The target is an archaeal 16S rRNA aminocarboxypropyltransferase: MECHVRYEGDDDPEKCTARKLARFDLVALHNSARETPSGIVLDPHAEQALSPADRRDADNRVVALDCSWETADAERFSLRGPHRALPFLVAANPVNYGTPFQLTTAEALAGACCVLGERDVAETLLSKFRWGHTFLELNDEPLRRYAACADSAEVVAVQSEYLADAD

The starting antibody Fv, numbered sequentially along each chain: VH: EVQLVESGGDLVKPGGSLKLSCAASRFDFGGRTMSWVRQTPDKRLEWVATISFDGGSTYYPDSVKGRFTISRDNAKNTLYLQMSSLRSEDTAMYYCARYFMGLFKYWGQGTSVTVSS VL: DVVMTQTPLSLPVSLGDQASISCRSSQSELQSNGVPIIHWYLQKPGQSPKVLMYKASNRASGVSDRFSGSGSGTDFTLKISRVEAEDLGVYFCSQWLNRRTTFGAGTKLELK

Predicted structure:
Amino acid sequence: MECHVRYEGDDDPEKCTARKLARFDLVALHNSARETPSGIVLDPHAEQALSPADRRDADNRVVALDCSWETADAERFSLRGPHRALPFLVAANPVNYGTPFQLTTAEALAGACCVLGERDVAETLLSKFRWGHTFLELNDEPLRRYAACADSAEVVAVQSEYLADAD
Amino acid sequence: EVQLVESGGDLVKPGGSLKLSCAASRFDFGGRTMSWVRQTPDKRLEWVATISFDGGSTYYPDSVKGRFTISRDNAKNTLYLQMSSLRSEDTAMYYCARYFMGLFKYWGQGTSVTVSS
Amino acid sequence: DVVMTQTPLSLPVSLGDQASISCRSSQSELQSNGVPIIHWYLQKPGQSPKVLMYKASNRASGVSDRFSGSGSGTDFTLKISRVEAEDLGVYFCSQWLNRRTTFGAGTKLELK
Repeated sequence: MECHVRYEGDDDPEKCTARKLARFDLVALHNSARETPSGIVLDPHAEQALSPADRRDADNRVVALDCSWETADAERFSLRGPHRALPFLVAANPVNYGTPFQLTTAEALAGACCVLGERDVAETLLSKFRWGHTFLELNDEPLRRYAACADSAEVVAVQSEYLADAD
Repeated sequence: EVQLVESGGDLVKPGGSLKLSCAASRFDFGGRTMSWVRQTPDKRLEWVATISFDGGSTYYPDSVKGRFTISRDNAKNTLYLQMSSLRSEDTAMYYCARYFMGLFKYWGQGTSVTVSS
Repeated sequence: DVVMTQTPLSLPVSLGDQASISCRSSQSELQSNGVPIIHWYLQKPGQSPKVLMYKASNRASGVSDRFSGSGSGTDFTLKISRVEAEDLGVYFCSQWLNRRTTFGAGTKLELK
């Protein structure tokens, strides 16, 4: 599984998980949608949830967005590949600790890799962060259940149980 | 809504064995991680064991590791705790709980275990 | 080993009082990996514990907005703006870290 990031570059470099992963050669950063290779685009506004069925469509690539929503929305048609929303997952990073859906780029890539059956890749990505292990432990049940789903509809059914519990 | 009913608590001698059961209903038991938590006579709570939804992973604190075994039968919607080499400090009310994110969201009524000479 | 220190252990109040309960984690920085997750439980007399607050500051379903949770790092606080009779019981904090849960000793909220 190749991990790629559409990256804007104006954020604080010391707090950016994408930059840290790139320093370890675990992700490739791209400064434009044109330069970003085709793959599954992790887009929270996508209509379809990421599921194991998406492995068929993904030249073995996942693309995370580490840019403003204005930029991501403007580039939506220039980012090649299917757009998918991550299902319910809870952040373990210090900034959004315990908050649903408020994932860092590293957490988003790791969550996507787990859903696509690439848990070893997710473990490698998260090994670079002191809190990374906690993300996998915190989301252990939903991630394993999502990975066992056949398609997006089944992932949505599983996520609905967690959305009800979070209320 | 969620219903958890523990059974099998008893008076046993030190060194003895006991198996607790928890009957689960009104939720997808086979899709959910489950735990045992105990409350000692001084009212302190202690996590005892956790088992993943498919039974593939189990976790224990050092106080019970090697003596207690958590298991499940998803066809019967039942959670188990096999206790062996029981000690007086294992005396407690044992609760079955539905686990998520380190949270014990739903608890049963408990079953009482007394370990006494 | 993680120790959760909960204070006070007994908190006598009058109805309508404000109440505050503290919980501190002994989290080791030397070999610790991960970030602890803090929850709060209430056990009313004759009942099983029930979730009160999850992830430090989120109220469980059906919990009054008189309850609020705060804190970060190792120090966490539960506050009750106006104590009512149904709030009486024992309050427990818990920490989840590295798949392990540790409870505080409990705080008994009781009438003076």

Every structure here is a prediction, and every binding outcome is computed from those structures rather than measured.

## Variant 1: light 56, 98 and 99

Light Ala56Leu, Asn98His and Arg99Tyr are predicted to be tolerated, without improving on the start. In CDR-L3, His98 hydrogen-bonds to target Glu137, which Asn98 only grazed. Tyr99 still packs against Glu137 but gives up the arginine's salt bridges to target Glu137 and Asp140. Leu56 makes no steady contact, and CDR-L1 loses bonds to target Arg130 and Thr134. Gains and losses may cancel, and the starting sequence remains the working design.

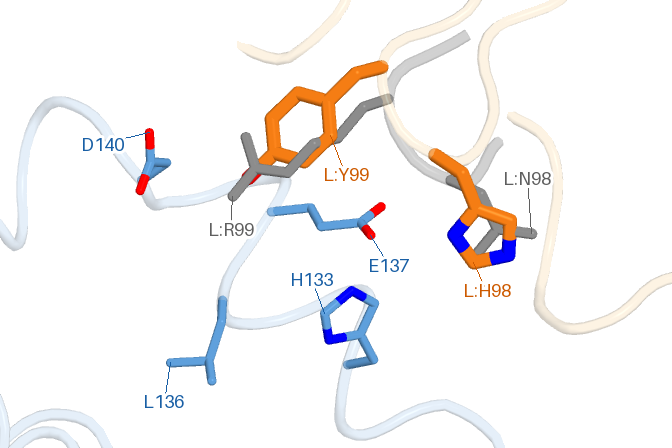
Light Arg99Tyr and Asn98His near target Glu137 and Asp140, with old side chains gray, new ones orange and target residues blue. Here and below, any dashes link polar atoms that lie close in one sampled model; some don't hold up in repeat predictions, and the text doesn't count them.

## Variant 2: heavy 33 and light 98

Heavy Thr33Trp with light Asn98Ser gives a large predicted loss, and the complex can no longer be modelled reliably. Thr33, in CDR-H1, hydrogen-bonds to target Glu141 through backbone and side chain. Tryptophan replaces its hydroxyl with a bulky ring, a likelier culprit than the change at the marginal Asn98.

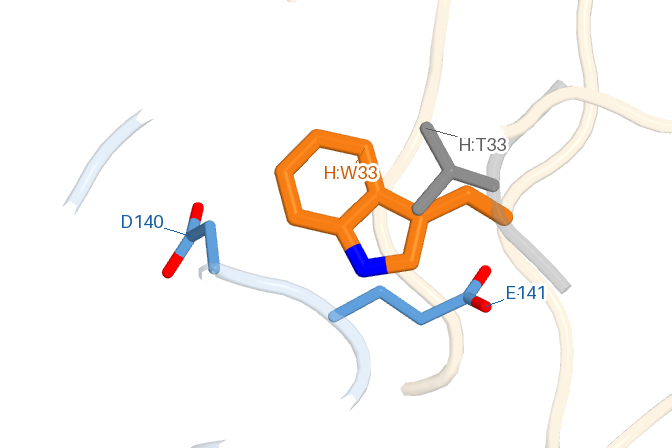
Heavy Thr33Trp beside target Asp140 and Glu141.

## Variant 3: light 34 and 96

Light Gly34Trp and Trp96Val are predicted to be severely damaging, leaving no credible binding mode. Gly34 bonds backbone to backbone with target Arg130, where a large side chain may not fit. Valine probably cannot cover target Glu137 and Leu138 as Trp96 does.

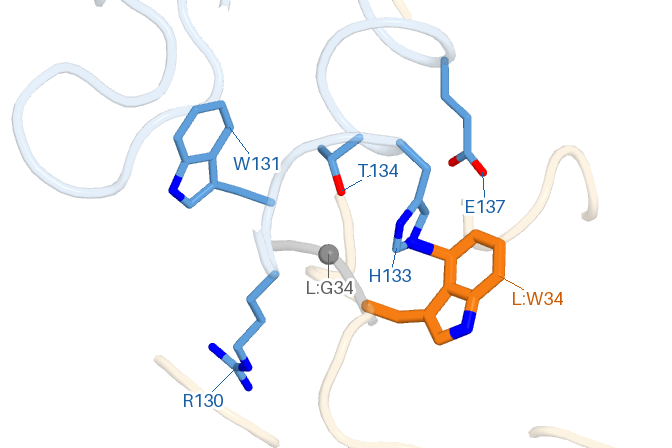
Light Gly34Trp near target Arg130, Trp131 and Thr134.

## Variant 4: heavy 28 and 53

A large predicted loss follows heavy Asp28Thr and Phe53Tyr, with the antibody's placement uncertain. Threonine cannot keep the salt bridge from Asp28 to target Arg145. Phe53, in CDR-H2, lies against target Arg144 and Arg145, where an added hydroxyl may lack room.

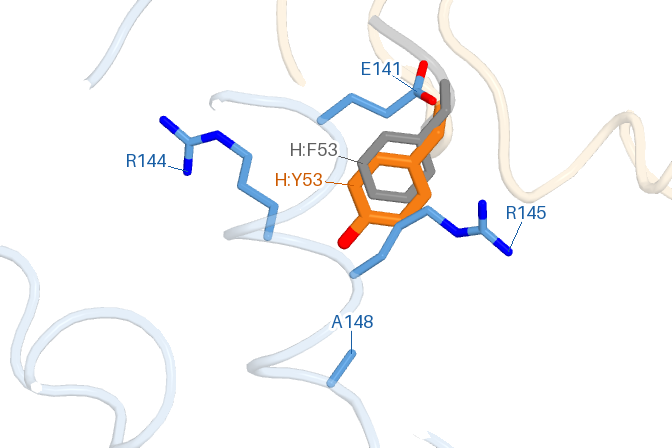
Heavy Phe53Tyr beside target Arg144 and Arg145.

## Variant 5: heavy 32 and 105

Heavy Arg32Lys and Lys105Arg are predicted to be strongly damaging, and no dependable complex emerges. Arg32 bridges target Glu141 and Asp165 while packing on target Tyr162, and Lys105 bonds to the Asp165 backbone. Charge is conserved, so shape probably matters: lysine lacks the flat guanidinium that can span neighboring carboxylates.

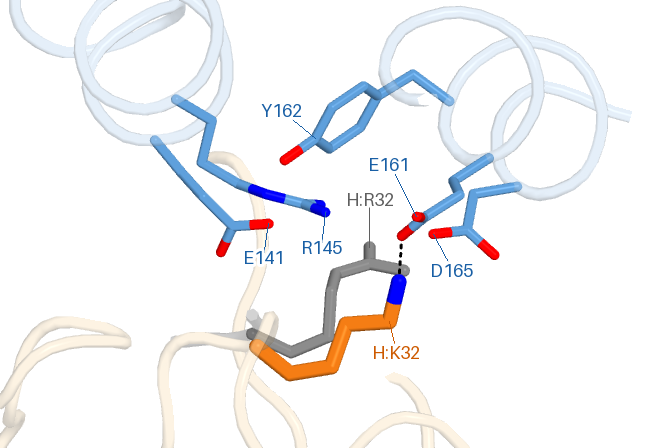
Heavy Arg32Lys among target Glu141, Tyr162 and Asp165.

## Variant 6: heavy 32, light 36 and 55

Combining heavy Arg32Trp with light Pro36Ile and Lys55Leu brings a large predicted loss and an unresolved binding mode. Tryptophan cannot form the salt bridges of Arg32. Pro36 and Lys55 hydrogen-bond to target Tyr97 and Gly98 respectively, so that loop's contacts may suffer too.

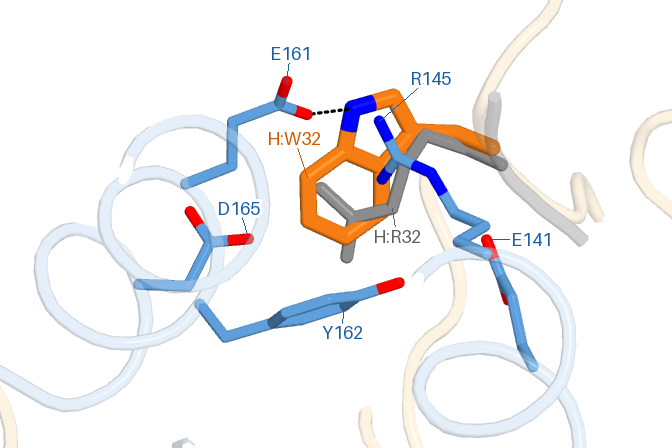
Heavy Arg32Trp among target Glu141, Tyr162 and Asp165.

## Variant 7: heavy 106 and light 37

Heavy Tyr106Lys and light Ile37Leu are predicted to be damaging. Lys106 loses the tyrosine's faint contact with target Asp165. Leu37 keeps target Tyr97 but no longer reaches Leu138, and CDR-L1 releases target Arg130, Trp131 and Thr134. Isoleucine's branching may seat this loop better. A new salt bridge from heavy Asp54 to target Arg144 does not compensate.

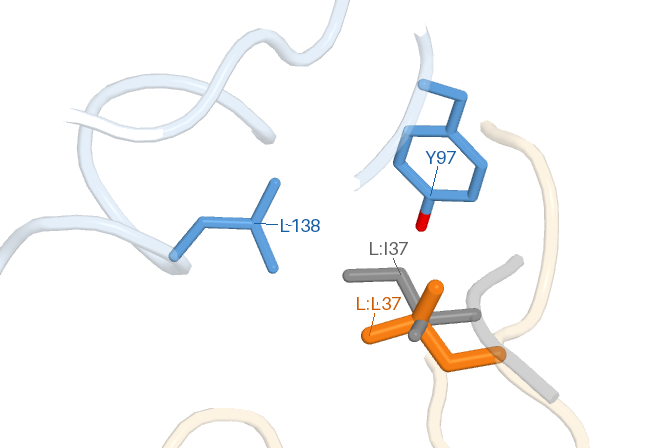
Light Ile37Leu with target Tyr97 and Leu138.

## Variant 8: light 35, 36 and 99

For light Val35Leu, Pro36Tyr and Arg99Gly, the predicted loss is large and no trustworthy pose remains. Val35 packs against target Tyr97 and Trp131, and Pro36 probably holds the loop in shape. Larger residues could disturb that fit, while Gly99 leaves no side chain to meet target Glu137.

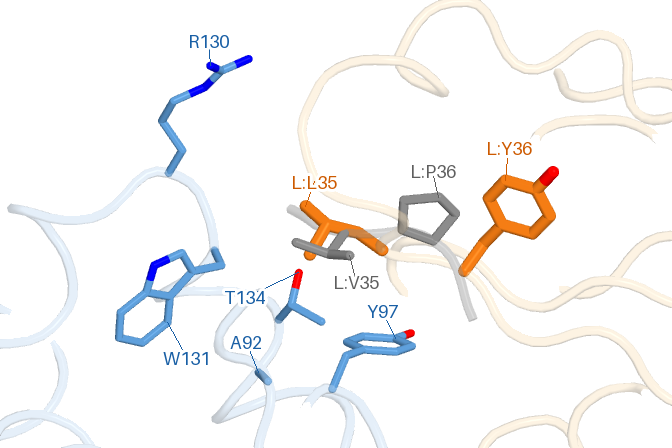
Light Val35Leu and Pro36Tyr near target Tyr97, Trp131 and Thr134.

## Variant 9: light 31, 98 and 99

Light Gln31His, Asn98His and Arg99Tyr are predicted to be advantageous, and all three enter the working design. As in variant 1, His98 hydrogen-bonds to target Glu137 and Tyr99 packs against it. His31 brushes target Arg130, where Gln31 made no steady contact, and heavy Asp54 gains a salt bridge to target Arg144. This time CDR-L1 keeps its backbone bonds. That may explain the difference, though either adding His31 or retaining Ala56 could be responsible.

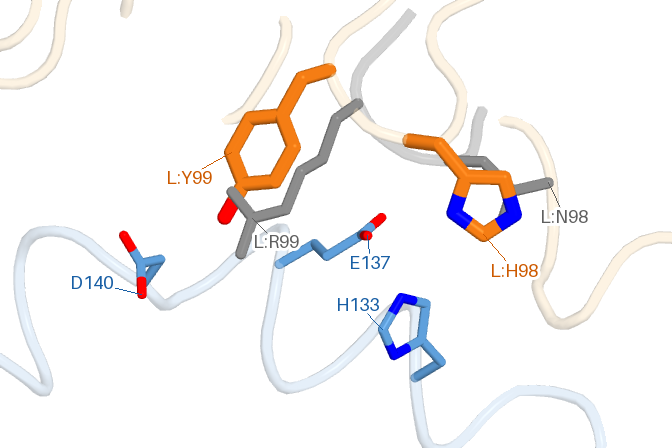
Light Arg99Tyr and Asn98His near target His133, Glu137 and Asp140.

## Variant 10: light 33, 34 and 35

Light Asn33Ser, Gly34Pro and Val35Thr produce a large predicted loss. Ser33 drops the packing on target His133, and Pro34, which has no amide hydrogen, loses the backbone bond to target Arg130. The more polar Thr35 leaves target Trp131 and Thr134, making only a backbone bond to target Tyr97. Much of this loop's grip is gone.

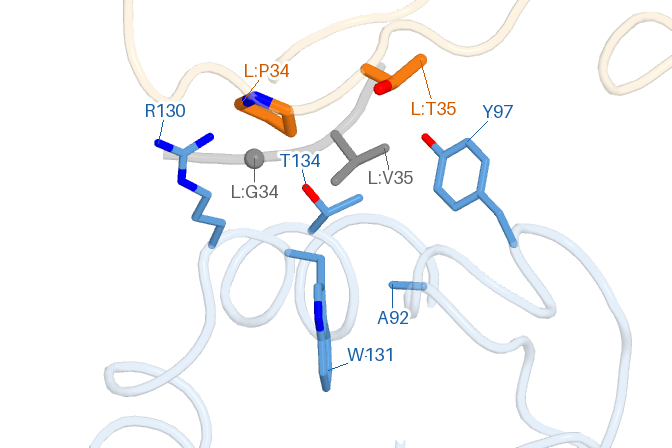
Light Val35Thr and Gly34Pro near target Tyr97, Arg130, Trp131 and Thr134.

## Variant 11: heavy 28 and 102

Heavy Asp28Asn with Gly102Ala yields a predicted gain, and both are carried forward. Asp28 paired with target Arg145 but sat close to the like charge of target Glu161. Neutral Asn28 instead hydrogen-bonds and packs with Glu161, plausibly a worthwhile trade. Ala102 only grazes target Leu138, though it might stiffen CDR-H3. A few contacts lapse elsewhere, including that of light Trp96 with Leu138.

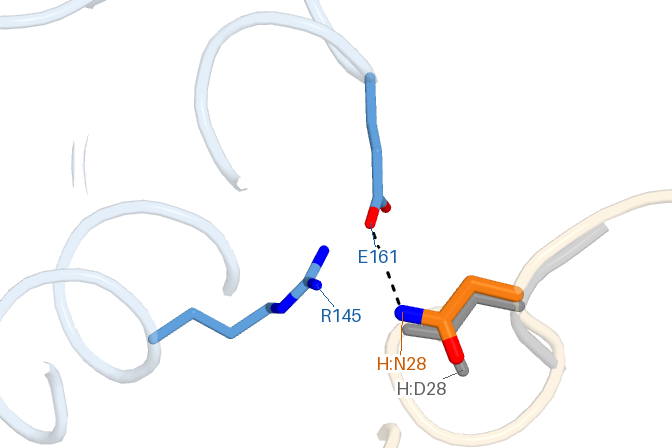
Heavy Asp28Asn with target Arg145 and Glu161.

## Variant 12: heavy 28, light 29 and 99

Heavy Asn28Ser, light Glu29Asn and light Tyr99Val are predicted to be damaging. The shorter Ser28 loses the hydrogen bond to target Glu161, the clearest candidate for the decline. Asn29 gives up what is by now a weak contact with target Arg130, and Val99 still packs on target Glu137.

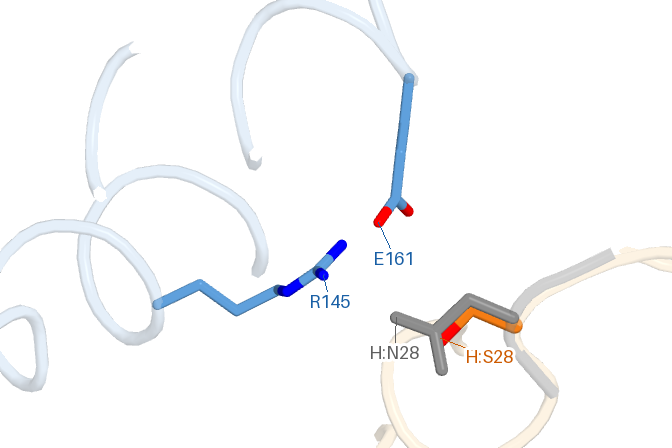
Heavy Asn28Ser with target Arg145 and Glu161.

## Variant 13: heavy 54 and light 54

Heavy Asp54Gly and light Tyr54Asp are predicted to be tolerated, with no net change, and are not kept. Glycine removes the salt bridge to target Arg144, which therefore looks dispensable. Light 54, a framework position, has no steady contact before or after.

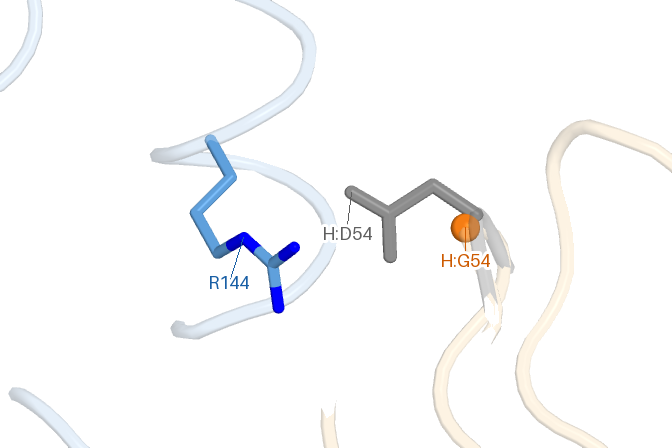
Heavy Asp54Gly beside target Arg144.

## Variant 14: heavy 33 and 53

With heavy Thr33Val and Phe53Asp comes a large predicted loss, and the antibody has no reliable placement. Valine matches threonine's size but lacks the hydroxyl that bonds to target Glu141. Asp53 might pair with target Arg144 or Arg145, but it sacrifices aromatic packing and brings negative charge near Glu141.

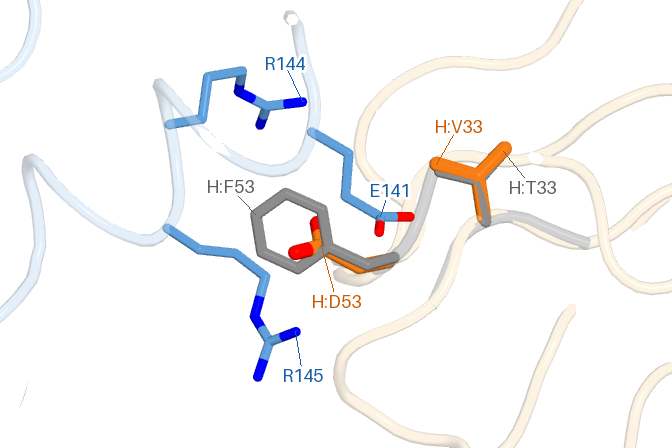
Heavy Phe53Asp and Thr33Val laid onto the earlier design's pose, with target Glu141, Arg144 and Arg145.

## Variant 15: heavy 98, light 58 and 99

Heavy Arg98Gln, light Asn58His and light Tyr99His are predicted to be tolerated, and the working design stays unchanged. Gln98 loses the salt bridge to target Asp165. In CDR-L2, His58 turns a glancing contact into a bond with the target Gly98 backbone and packs on target Pro100, perhaps offsetting that loss. His99 meets target Glu137 as tyrosine did.

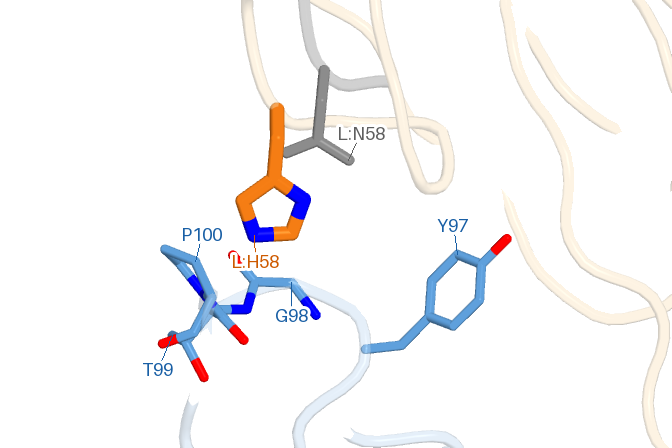
Light Asn58His beside target Gly98 and Pro100.

## Variant 16: heavy 31 and light 96

Heavy Gly31Lys and light Trp96Tyr are predicted to be strongly damaging. Lys31 keeps the backbone bond to target Arg145 but lays a positive side chain against it. Tyr96 trades packing on target Glu137 for a hydrogen bond. Elsewhere, heavy Asn28 loses its bond to target Glu161 and heavy Met101 leaves target Phe88 and Leu138, suggesting a wider disturbance.

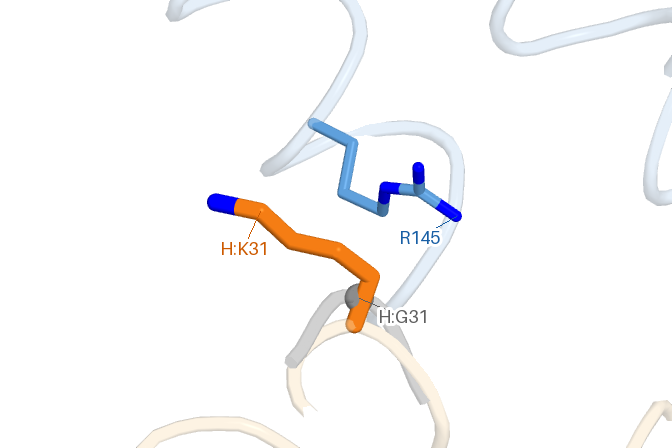
Heavy Gly31Lys beside target Arg145.

## Variant 17: heavy 32 and 53

Heavy Arg32Tyr and Phe53Tyr give a large predicted loss, with no convincing complex. Tyr32 cannot replace the salt bridges to target Glu141 and Asp165, and the hydroxyl of Tyr53 may crowd target Glu141, Arg144 or Arg145. Either could be responsible.

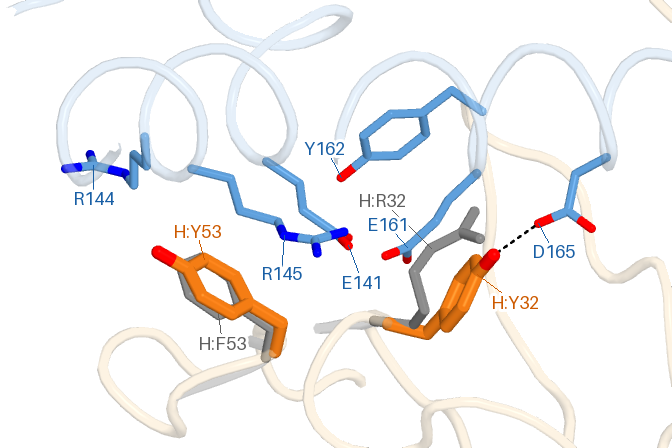
Heavy Arg32Tyr and Phe53Tyr with target Glu141, Arg144, Arg145 and Asp165.

## The final design

Variant 11 is the best overall, with a confidently modelled interface and a large predicted gain over the start. It carries heavy Asp28Asn and Gly102Ala, and light Gln31His, Asn98His and Arg99Tyr.

Its sequences are: VH: EVQLVESGGDLVKPGGSLKLSCAASRFNFGGRTMSWVRQTPDKRLEWVATISFDGGSTYYPDSVKGRFTISRDNAKNTLYLQMSSLRSEDTAMYYCARYFMALFKYWGQGTSVTVSS VL: DVVMTQTPLSLPVSLGDQASISCRSSQSELHSNGVPIIHWYLQKPGQSPKVLMYKASNRASGVSDRFSGSGSGTDFTLKISRVEAEDLGVYFCSQWLHYRTTFGAGTKLELK

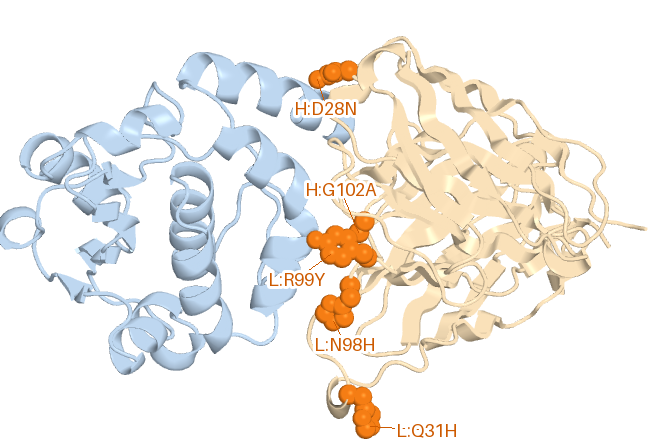
The whole final complex, with the target pale blue, the binder pale orange and side chains that differ from the start as orange spheres.

## What this target wants

On the heavy chain, the predictions favor Arg32 between target Glu141 and Asp165, the Thr33 hydroxyl on Glu141, and Phe53 against target Arg144 and Arg145. Every variant altering these positions loses heavily, though always alongside other mutations. Neutral Asn28 appears to suit target Glu161. Heavy Phe100 and Met101, never varied, supply hydrophobic packing around target Tyr162, Phe88 and Leu138.

On the light chain, they favor an intact CDR-L1 from Gly34 to Ile37, with compact nonpolar side chains against target Tyr97 and Trp131. Target Glu137 is met by packing from Trp96 and a hydrogen bond from His98, while position 99 accepts tyrosine or histidine. The salt bridges from light 99, heavy 54 and heavy 98 look negotiable.

The predictions argue against replacing heavy Gly31 or light Gly34 with bulky or rigid residues, placing positive charge against target Arg145, and assuming that a chemically conservative swap will fit a close-packed site.